# Designing a minibinder for a DUF4253 protein

The target is a DUF4253 domain-containing protein from Cyanophyceae.

Target sequence: MINLEQFRQEMEDWIINVVSIPNPLTGNFPPCPYAKAAWLNNRVSLRWFHGPELPELLMEQIKTWNDDFEMVLFGCDPQNLDAQTLEKYITEANYILPEHDLVALASPHPDKEYNTNNANNVNDVIITHPKYVLASVQSFSQLQEASDELFRLGYFQYWSEEKLAVMKAERASR

Starting binder sequence: MKKFLIHIEIFKDDTYDIYYKEEGDEKFEKVYLSPEDIASEEELKKFFKKHFSEGMLEALLKFFKKLYKK

Co-folded model of the target and the binder:
């Protein structure tokens, strides 16, 4: 078997059986409540990349964004893209992408250390894939609508005020 | 020195589109990989030789080398 088939299978398992499952540590909400439906309805475009080209791949979505997708999900080997560089690339992309109704997100890097006594870290630990660097592009307006619905349902009640403020500031800075 | 940007879209039936361009080009090109093309390293090399220039072939083989050995 080639590694691409294994990557697809591992991503499918993670989306269906990990991030979309209600979790007691996050108030019995799934960490990513819409991910399973998006995946099963073929609204996630899964990509493999080498690592350093991520900024260009994120910007390319401006030209190629397809309304058939809810998300384009990029994966690479963690040896090819360290945590600090990943964070930099996502931050820099988000100076521009929101002007085009897009936003870049990343799961925490597999090598990132956590302080589990901090409420910000509980969700991050859950959504960290142990093998892959994961970054995504989504519609900014769709993410805001989904976040507003989750807020009405109480999803964010266990997030710290600090984490909520950071998320809202990143979305508003478009 | 020429650099090539490559990434791969992965479909649920384990087929693929290769996206590629030379750095500086405006658009990614893409080409489809069938299950037969990826059945072995030998078949993949045959497909690449048929469809790509020598410069791009070197970049693609380097990119895919890790996938078949791990």
């Amino acid at each position: 078997m080639i590694n691409l088939e294994q990557f697809r299978q591992e991503m499918e398992d993670w989306i269906i059986n990990v991030v979309s499952i209600p979790n007691p540590l996050t108030g019995n909400f799934p960490p990513c409540p819409y991910a399973k439906a998006a995946w099963l309805n073929n609204r996630v475009s899964l990509r493999w990349f080498h690592g350093p080209e991520l900024p260009e791949l994120l910007m390319e979505q401006i030209k190629t964004w397809n309304d058939d997708f809810e998300m384009v999900l990029f994966g690479c080997d963690p040896q090819n893209l360290d945590a600090q560089t990943l964070e930099k690339y996502i931050t820099e992309a988000n100076y521009i992408l929101p002007e085009h109704d897009l936003v870049a997100l990343a799961s925490p890097h597999p090598d990132k250390e956590y302080n589990t006594n901090n409420a910000n870290n509980v969700n991050d630990v859950i959504i960290t894939h142990p093998k892959y660097v994961l970054a995504s592009v989504q519609s900014f307006s769709q993410l805001q609508e989904a976040s507003d619905e989750l807020f009405r349902l109480g999803y964010f009640q266990y997030w710290s005020e600090e984490k909520l403020a950071v998320m809202k500031a990143e979305r508003a800075s478009r | 020195m020429k650099k090539f940007l490559i990434h791969i879209e992965i479909f649920k039936d384990d087929t693929y589109d290769i996206y590629y361009k030379e750095e500086g080009d405006e658009k990614f090109e893409k080409v489809y990989l069938s299950p037969e093309d990826i059945a072995s390293e030998e078949e993949l090399k045959k497909f690449f030789k048929k469809h790509f220039s020598e410069g791009m072939l070197e970049a693609l083989l380097k990119f895919f080398k890790k996938l078949y050995k791990k």

All structures here are modelled, and all effects on binding are predicted from them rather than measured.

## Y16E and Y68H

What happens when two binder tyrosines become glutamate and histidine? The pair is expected to hurt badly. Tyr16, on the second strand, rests against target Leu4, while loop residue Tyr68 only grazes target Ile2. A charge may suit Leu4 poorly, but the mutant has no reliable pose to confirm this.

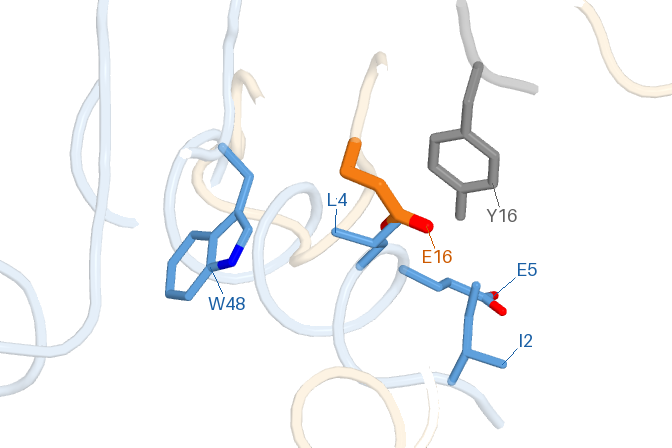
Y16E is overlaid on the earlier pose, with the old side chain gray, the new one orange, and target Ile2, Leu4, Glu5 and Trp48 blue. Each close-up shows one of several predicted models, with close polar atoms joined by dashes; the text counts only contacts that most of the models share.

## I8V, Y16F and Y68F

What if both tyrosines become phenylalanine and binder Ile8 becomes valine? This too is expected to hurt greatly. Ile8, on the first strand, touches target Leu4 and forms a backbone hydrogen bond with target Trp48. Only a carbon and two hydroxyls are removed, yet the binder's placement becomes uncertain, and the old contacts do not explain why.

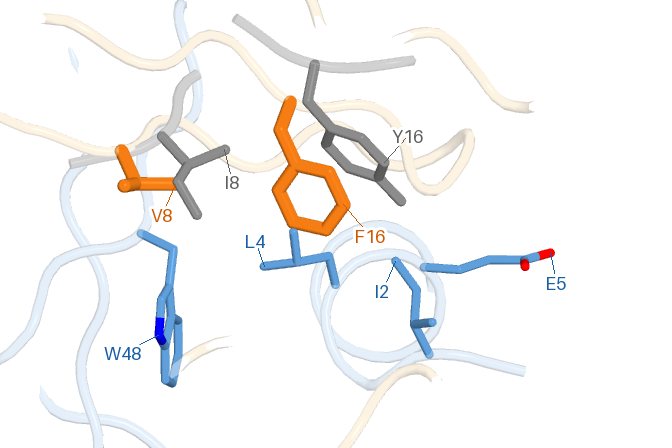
I8V and Y16F are overlaid on the earlier pose near target Leu4 and Trp48.

## Y16Q and E26L

How do glutamine at binder position 16 and leucine at 26 fare? They are expected to hurt severely. Glutamine removes the ring beside target Leu4, a plausible cost. Loop residue Glu26 bonds to target Lys63 through its backbone, which leucine could also do, but no dependable pose emerges.

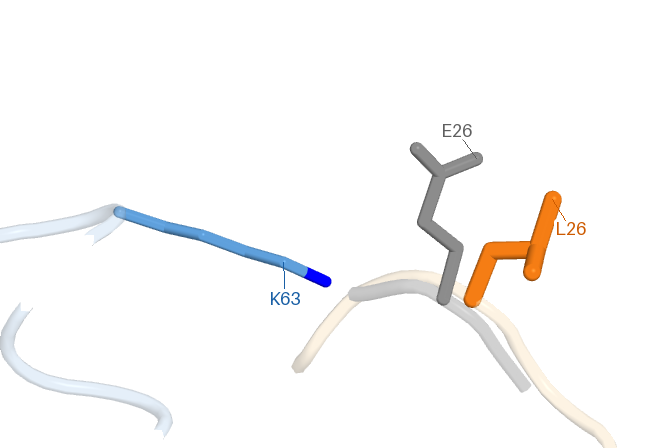
E26L is overlaid on the earlier pose beside target Lys63.

## I6E and Y19R

What comes of adding a charge to each of the binder's first two strands? Binding is expected to suffer heavily. Ile6 only brushes target Phe49 and Glu53, and Tyr19 lies against target Arg47. The new contacts are uncertain, but Arg19 might repel Arg47, and Glu6 might disturb the binder's fold.

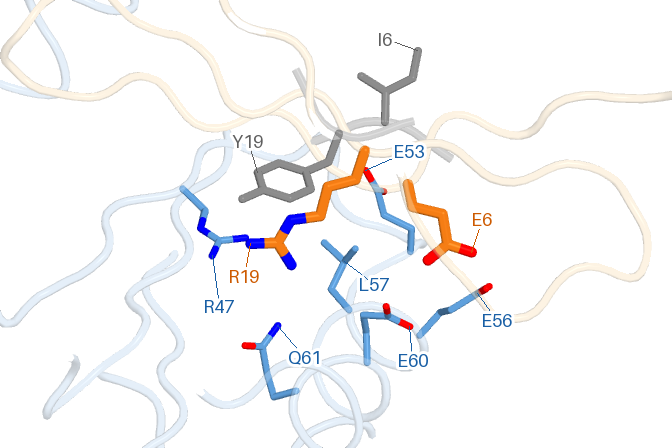
Y19R and I6E are overlaid on the earlier pose near target Arg47, Glu53 and Leu57.

## I8Y, I10L and K70N

Suppose two first-strand isoleucines change along with the binder's terminal lysine: what follows? The mutant is expected to hurt binding greatly. Ile8 and Ile10 pair with the target backbone at Trp48 and Leu46, and Ile10 also meets target Phe7 and Arg8. Lys70 hardly reaches the target. Tyrosine may crowd the paired strands, though the mutant cannot be placed reliably.

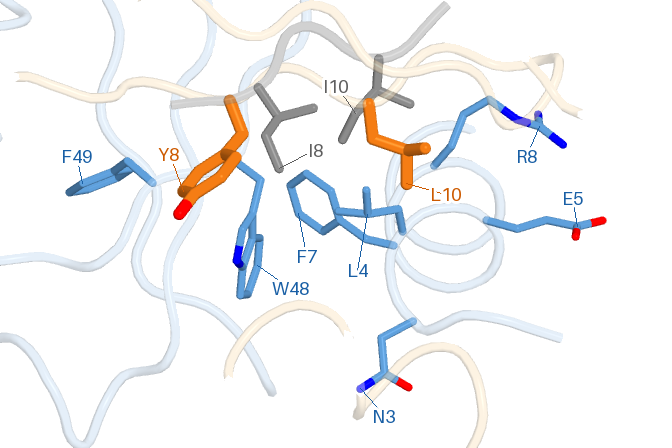
I10L and I8Y are overlaid on the earlier pose near target Leu4, Phe7 and Trp48.

## Y19T and F63W

What about removing one binder ring and enlarging another? This is expected to hurt, though less than the preceding mutants. Threonine may fall short of target Arg47, which Tyr19 touches. Phe63, in the third helix, sits against target Trp48 and Phe49, where tryptophan may be too bulky. An uncertain pose leaves both ideas open.

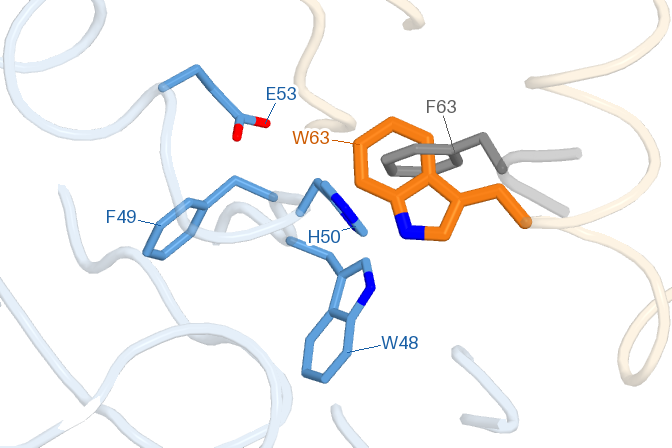
F63W is shown with target Trp48, Phe49, His50 and Glu53.

## I6N and Y16I

How does the binder respond to asparagine at 6 and isoleucine at 16? Together they are expected to hurt badly. Isoleucine offers target Leu4 a nonpolar partner shaped differently from Tyr16, while asparagine makes a marginal contact position polar. Without a trustworthy pose, either could be responsible.

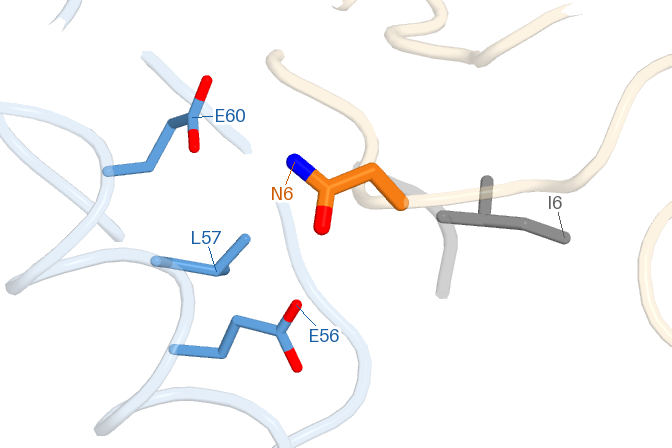
I6N is overlaid on the earlier pose near target Glu56, Leu57 and Glu60.

## I6E and K70I

And if I6E is paired with isoleucine at the binder's end? Again the replacements are expected to hurt severely, and the placement is unclear. Ile6 and Lys70 scarcely touch the target, so contacts explain little. Every mutant with a polar residue at 6 fares poorly, hinting that Ile6 supports the fold.

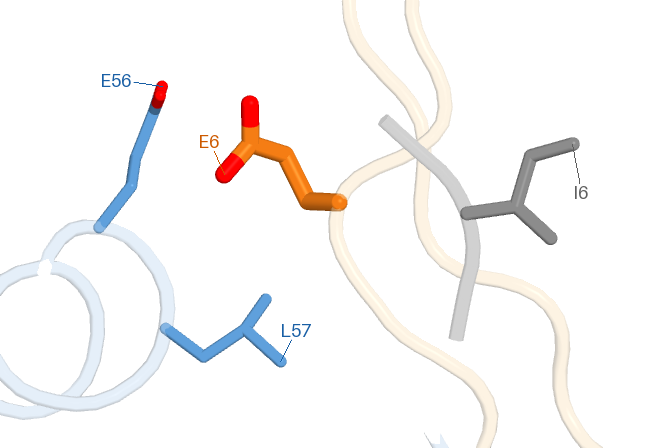
I6E is overlaid on the earlier pose near target Glu56 and Leu57.

## L5R, E9D and E26D

What do arginine at binder position 5 and two shortened acids do? They are expected to hurt a great deal. On the first strand, Leu5 touches target Glu56, and Glu9 makes a hydrogen bond to target Ser45 and a salt bridge with Arg47. Aspartate may not reach these partners. Arg5 could in principle pair with Glu56, and Asp26 with target Lys63, but no credible pose shows either.

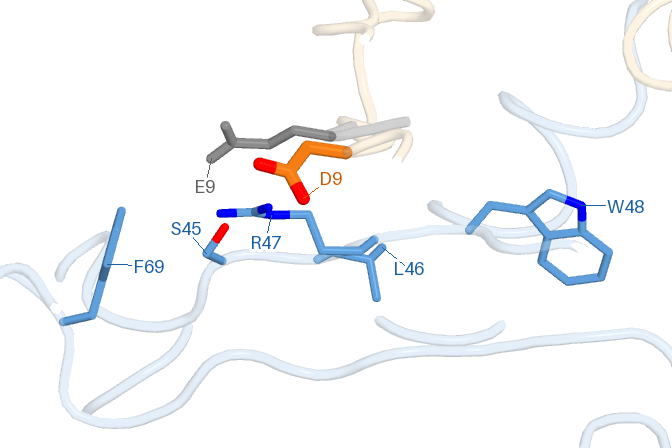
E9D is overlaid on the earlier pose near target Ser45 and Arg47.

## F63H and F64E

What if two phenylalanines in the binder's third helix turn polar? Binding is expected to suffer greatly. Histidine may be a poorer partner than Phe63 for target Trp48 and Phe49. Phe64 only skims target Leu4, so a charge there might instead unsettle the binder itself. The new contacts cannot be determined.

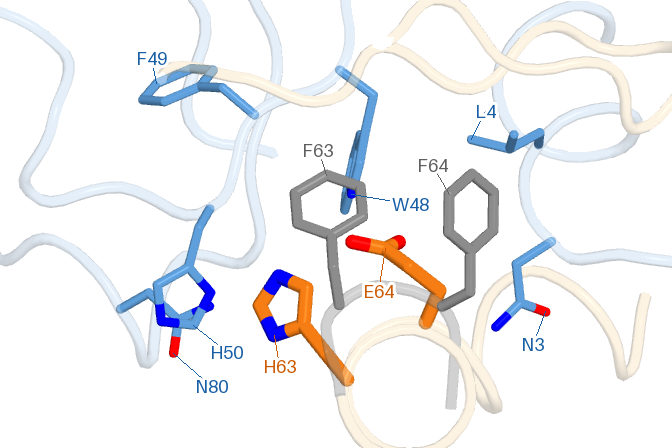
F63H and F64E are overlaid on the earlier pose near target Leu4, Trp48 and Phe49.

## I8L, E9I and F64L

Where do three aliphatic replacements lead? They are expected to hurt badly, so the start remains the best design so far. Isoleucine cannot reproduce binder Glu9's polar bonds to target Ser45 and Arg47, and the leucines reshape two side chains near target Leu4. With no settled pose, their effects cannot be separated.

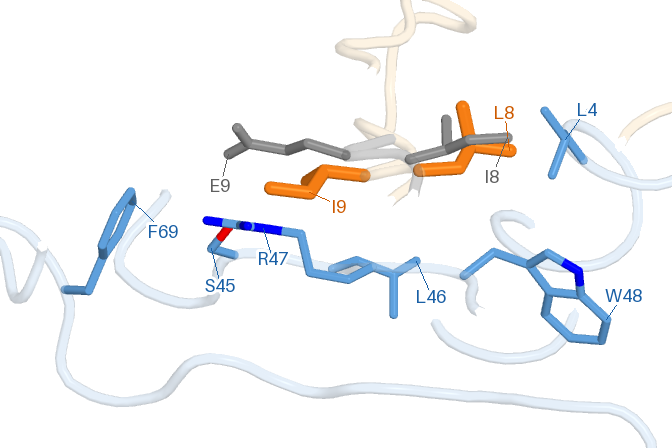
E9I and I8L are overlaid on the earlier pose near target Leu4, Ser45 and Arg47.

## H7Y and I8V

What happens when one first-strand residue grows and its neighbour shrinks? This pair is expected to help, and both replacements carry forward into the best design so far. Like His7, binder Tyr7 hydrogen-bonds to target Arg47 and lies against Arg47, Phe49 and Leu57. Its larger ring may fill that patch better. Val8 keeps the backbone bond to target Trp48 but loses touch with Leu4.

Binder Glu9 also loses its salt bridge, Tyr19 its contact with target Arg47, and Leu67 its contact with target Asn3, so contacts alone do not explain the gain. I8V appeared in an earlier, poor mutant as well, a reminder that a combined result does not judge each replacement.

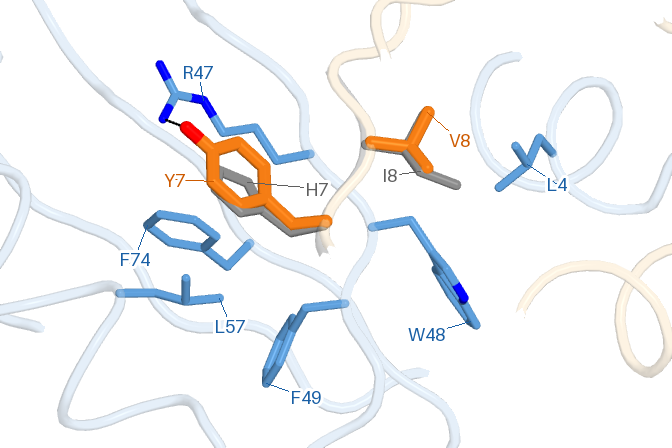
H7Y and I8V are shown with target Leu4, Arg47, Trp48, Phe49 and Leu57.

## V8S and F28M

How does this new design take serine at 8 and methionine at 28? The change is expected to hurt severely. Serine favors strands less than valine and may loosen the pairing with target Trp48. Methionine removes a loop ring that rests on target Leu57 and Glu60. No reliable pose distinguishes these possible costs.

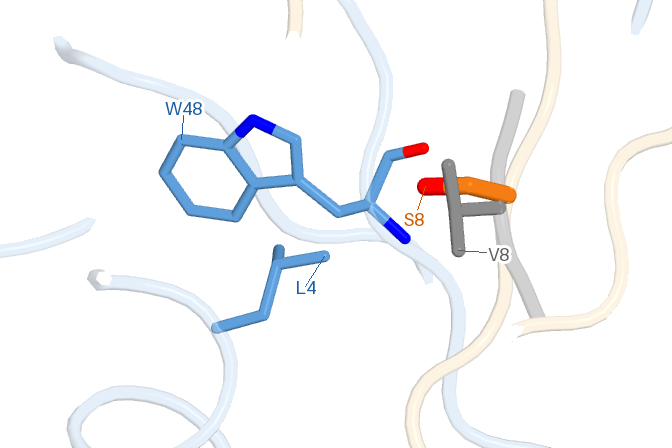
V8S is overlaid on the earlier pose near target Leu4 and Trp48.

## I10L, D14H and F28K

What results from changing both strands and that same loop? The mutant is expected to hurt binding greatly, despite gaining contacts. Binder Leu10 keeps Ile10's partners and adds target Leu4, Arg47 and Trp48. On the second strand, His14 hydrogen-bonds to target Glu5 and Arg8, where Asp14 had a like charge near Glu5 and a salt bridge with Arg8.

Binder Lys28 forms a salt bridge with target Glu60, but leaves Leu57 and brings positive charge near Arg47. That trade may be costly, although no mutant isolates it.

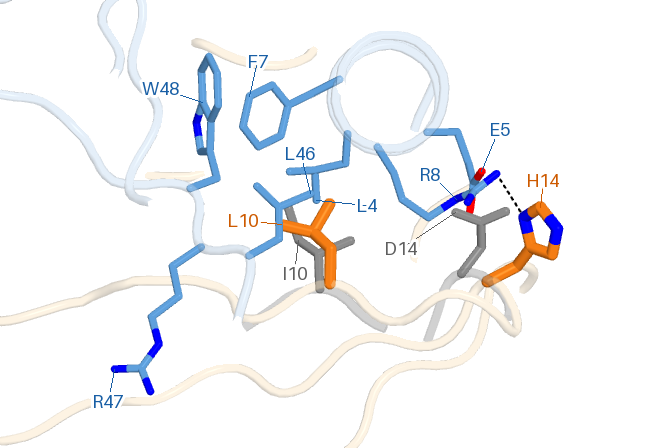
I10L and D14H are shown with target Glu5, Phe7, Arg8 and Leu46.

## D14N and K66I

What does removing two binder charges do? It is expected to help, and both replacements join the best design so far. Asn14 gives up the salt bridge with target Arg8, hydrogen-bonds to Glu5 and Arg8, and removes the like charge near Glu5. His14 made similar bonds in a poor mutant, so these guarantee nothing.

In the closing loop, Lys66 has only slight contact with target Asn3, whereas Ile66 settles against the nonpolar Met1. Binder Glu41 now touches Met1 too, and Phe64 and Lys65 form backbone hydrogen bonds with target Ile2 and Met1. This hold on the target's N-terminus may account for the gain.

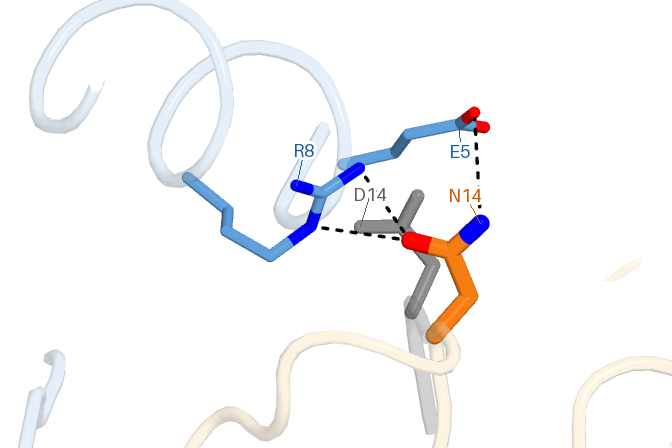
D14N is shown with target Glu5 and Arg8.

## L5I, E43K and K49Y

What about one replacement in the first strand and two in the second helix? The trio is expected to help, and all enter the best design so far. Binder Ile5 keeps Leu5's contact with target Glu56 and adds Glu53, and its beta-branched shape may suit the strand. Positions 43 and 49 make no lasting target contact before or after, so any contribution is probably indirect. Meanwhile, binder Phe64 gains packing against target Leu4, and Asn14 loses its contacts with Glu5 and Arg8.

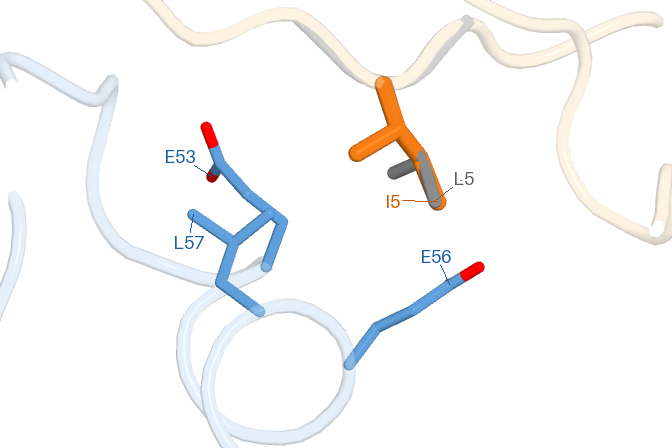
L5I is shown with target Glu53, Glu56 and Leu57.

## D25E and E26D

What if two neighbouring acids in a binder loop trade places? The swap is expected to make little difference and is not kept. Asp25 grazes target Glu56, while Glu25 finds no steady partner. Asp26 retains the backbone bond to target Lys63 and adds a salt bridge, which may be worth little if water competes for the charges.

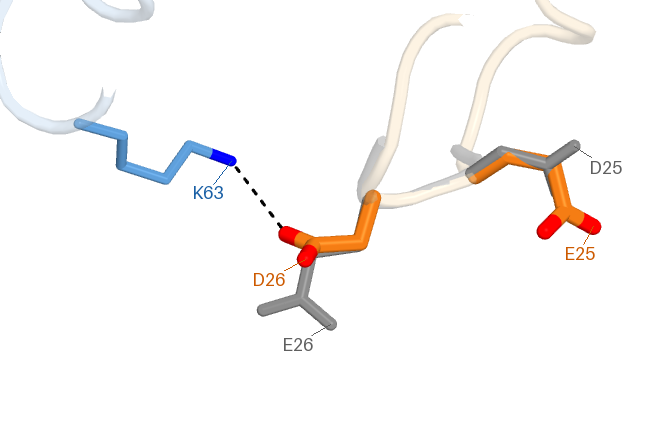
E26D and D25E are shown with target Lys63.

## What this target wants

The best design overall carries L5I, H7Y, I8V, D14N, E43K, K49Y and K66I. It is predicted to bind far better than the start, with a confidently modelled interface.

Final binder sequence: MKKFIIYVEIFKDNTYDIYYKEEGDEKFEKVYLSPEDIASEEKLKKFFYKHFSEGMLEALLKFFKILYKK

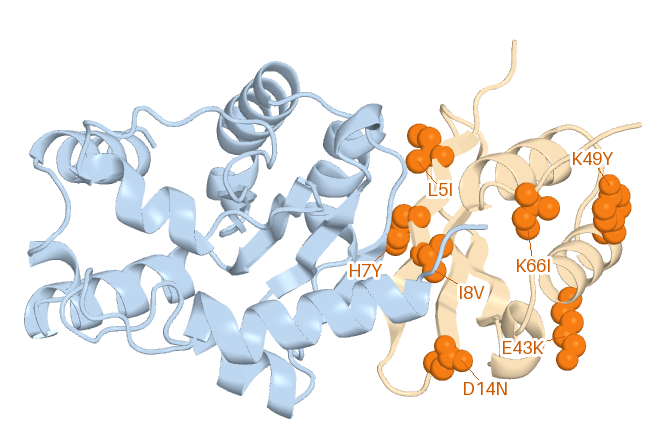
The final complex shows the target in pale blue and the binder in pale orange, with side chains that differ from the start as orange spheres.

The predictions favor a first strand whose beta-branched Val8 and Ile10 pair with the target backbone at Trp48 and Leu46, and here both also touch target Leu4. Along that strand they favor nonpolar Ile5 beside target Glu53 and Glu56, aromatic Tyr7 over Arg47, Phe49 and Leu57, and a glutamate at 9 that reaches Ser45. Binder Lys12 adds hydrogen bonds to target Trp39 and Asn42, and Lys21 pairs with target Glu56.

Around this strand, the favored designs keep binder rings at 16, 28 and 63, against target Leu4, Glu60 and the Trp48–Phe49 patch respectively. They also hold the target's N-terminus through nonpolar Ile66 and the backbone of positions 64 and 65.

The predictions disfavor mutants with polar residues at binder positions 6, 8, 28, 63 or 64, and those replacing Glu9, Ile10, Tyr16 or Tyr19. Because every mutant combines replacements, these are cautions about combinations rather than verdicts on single residues. Extra contacts or salt bridges do not by themselves ensure better predicted binding.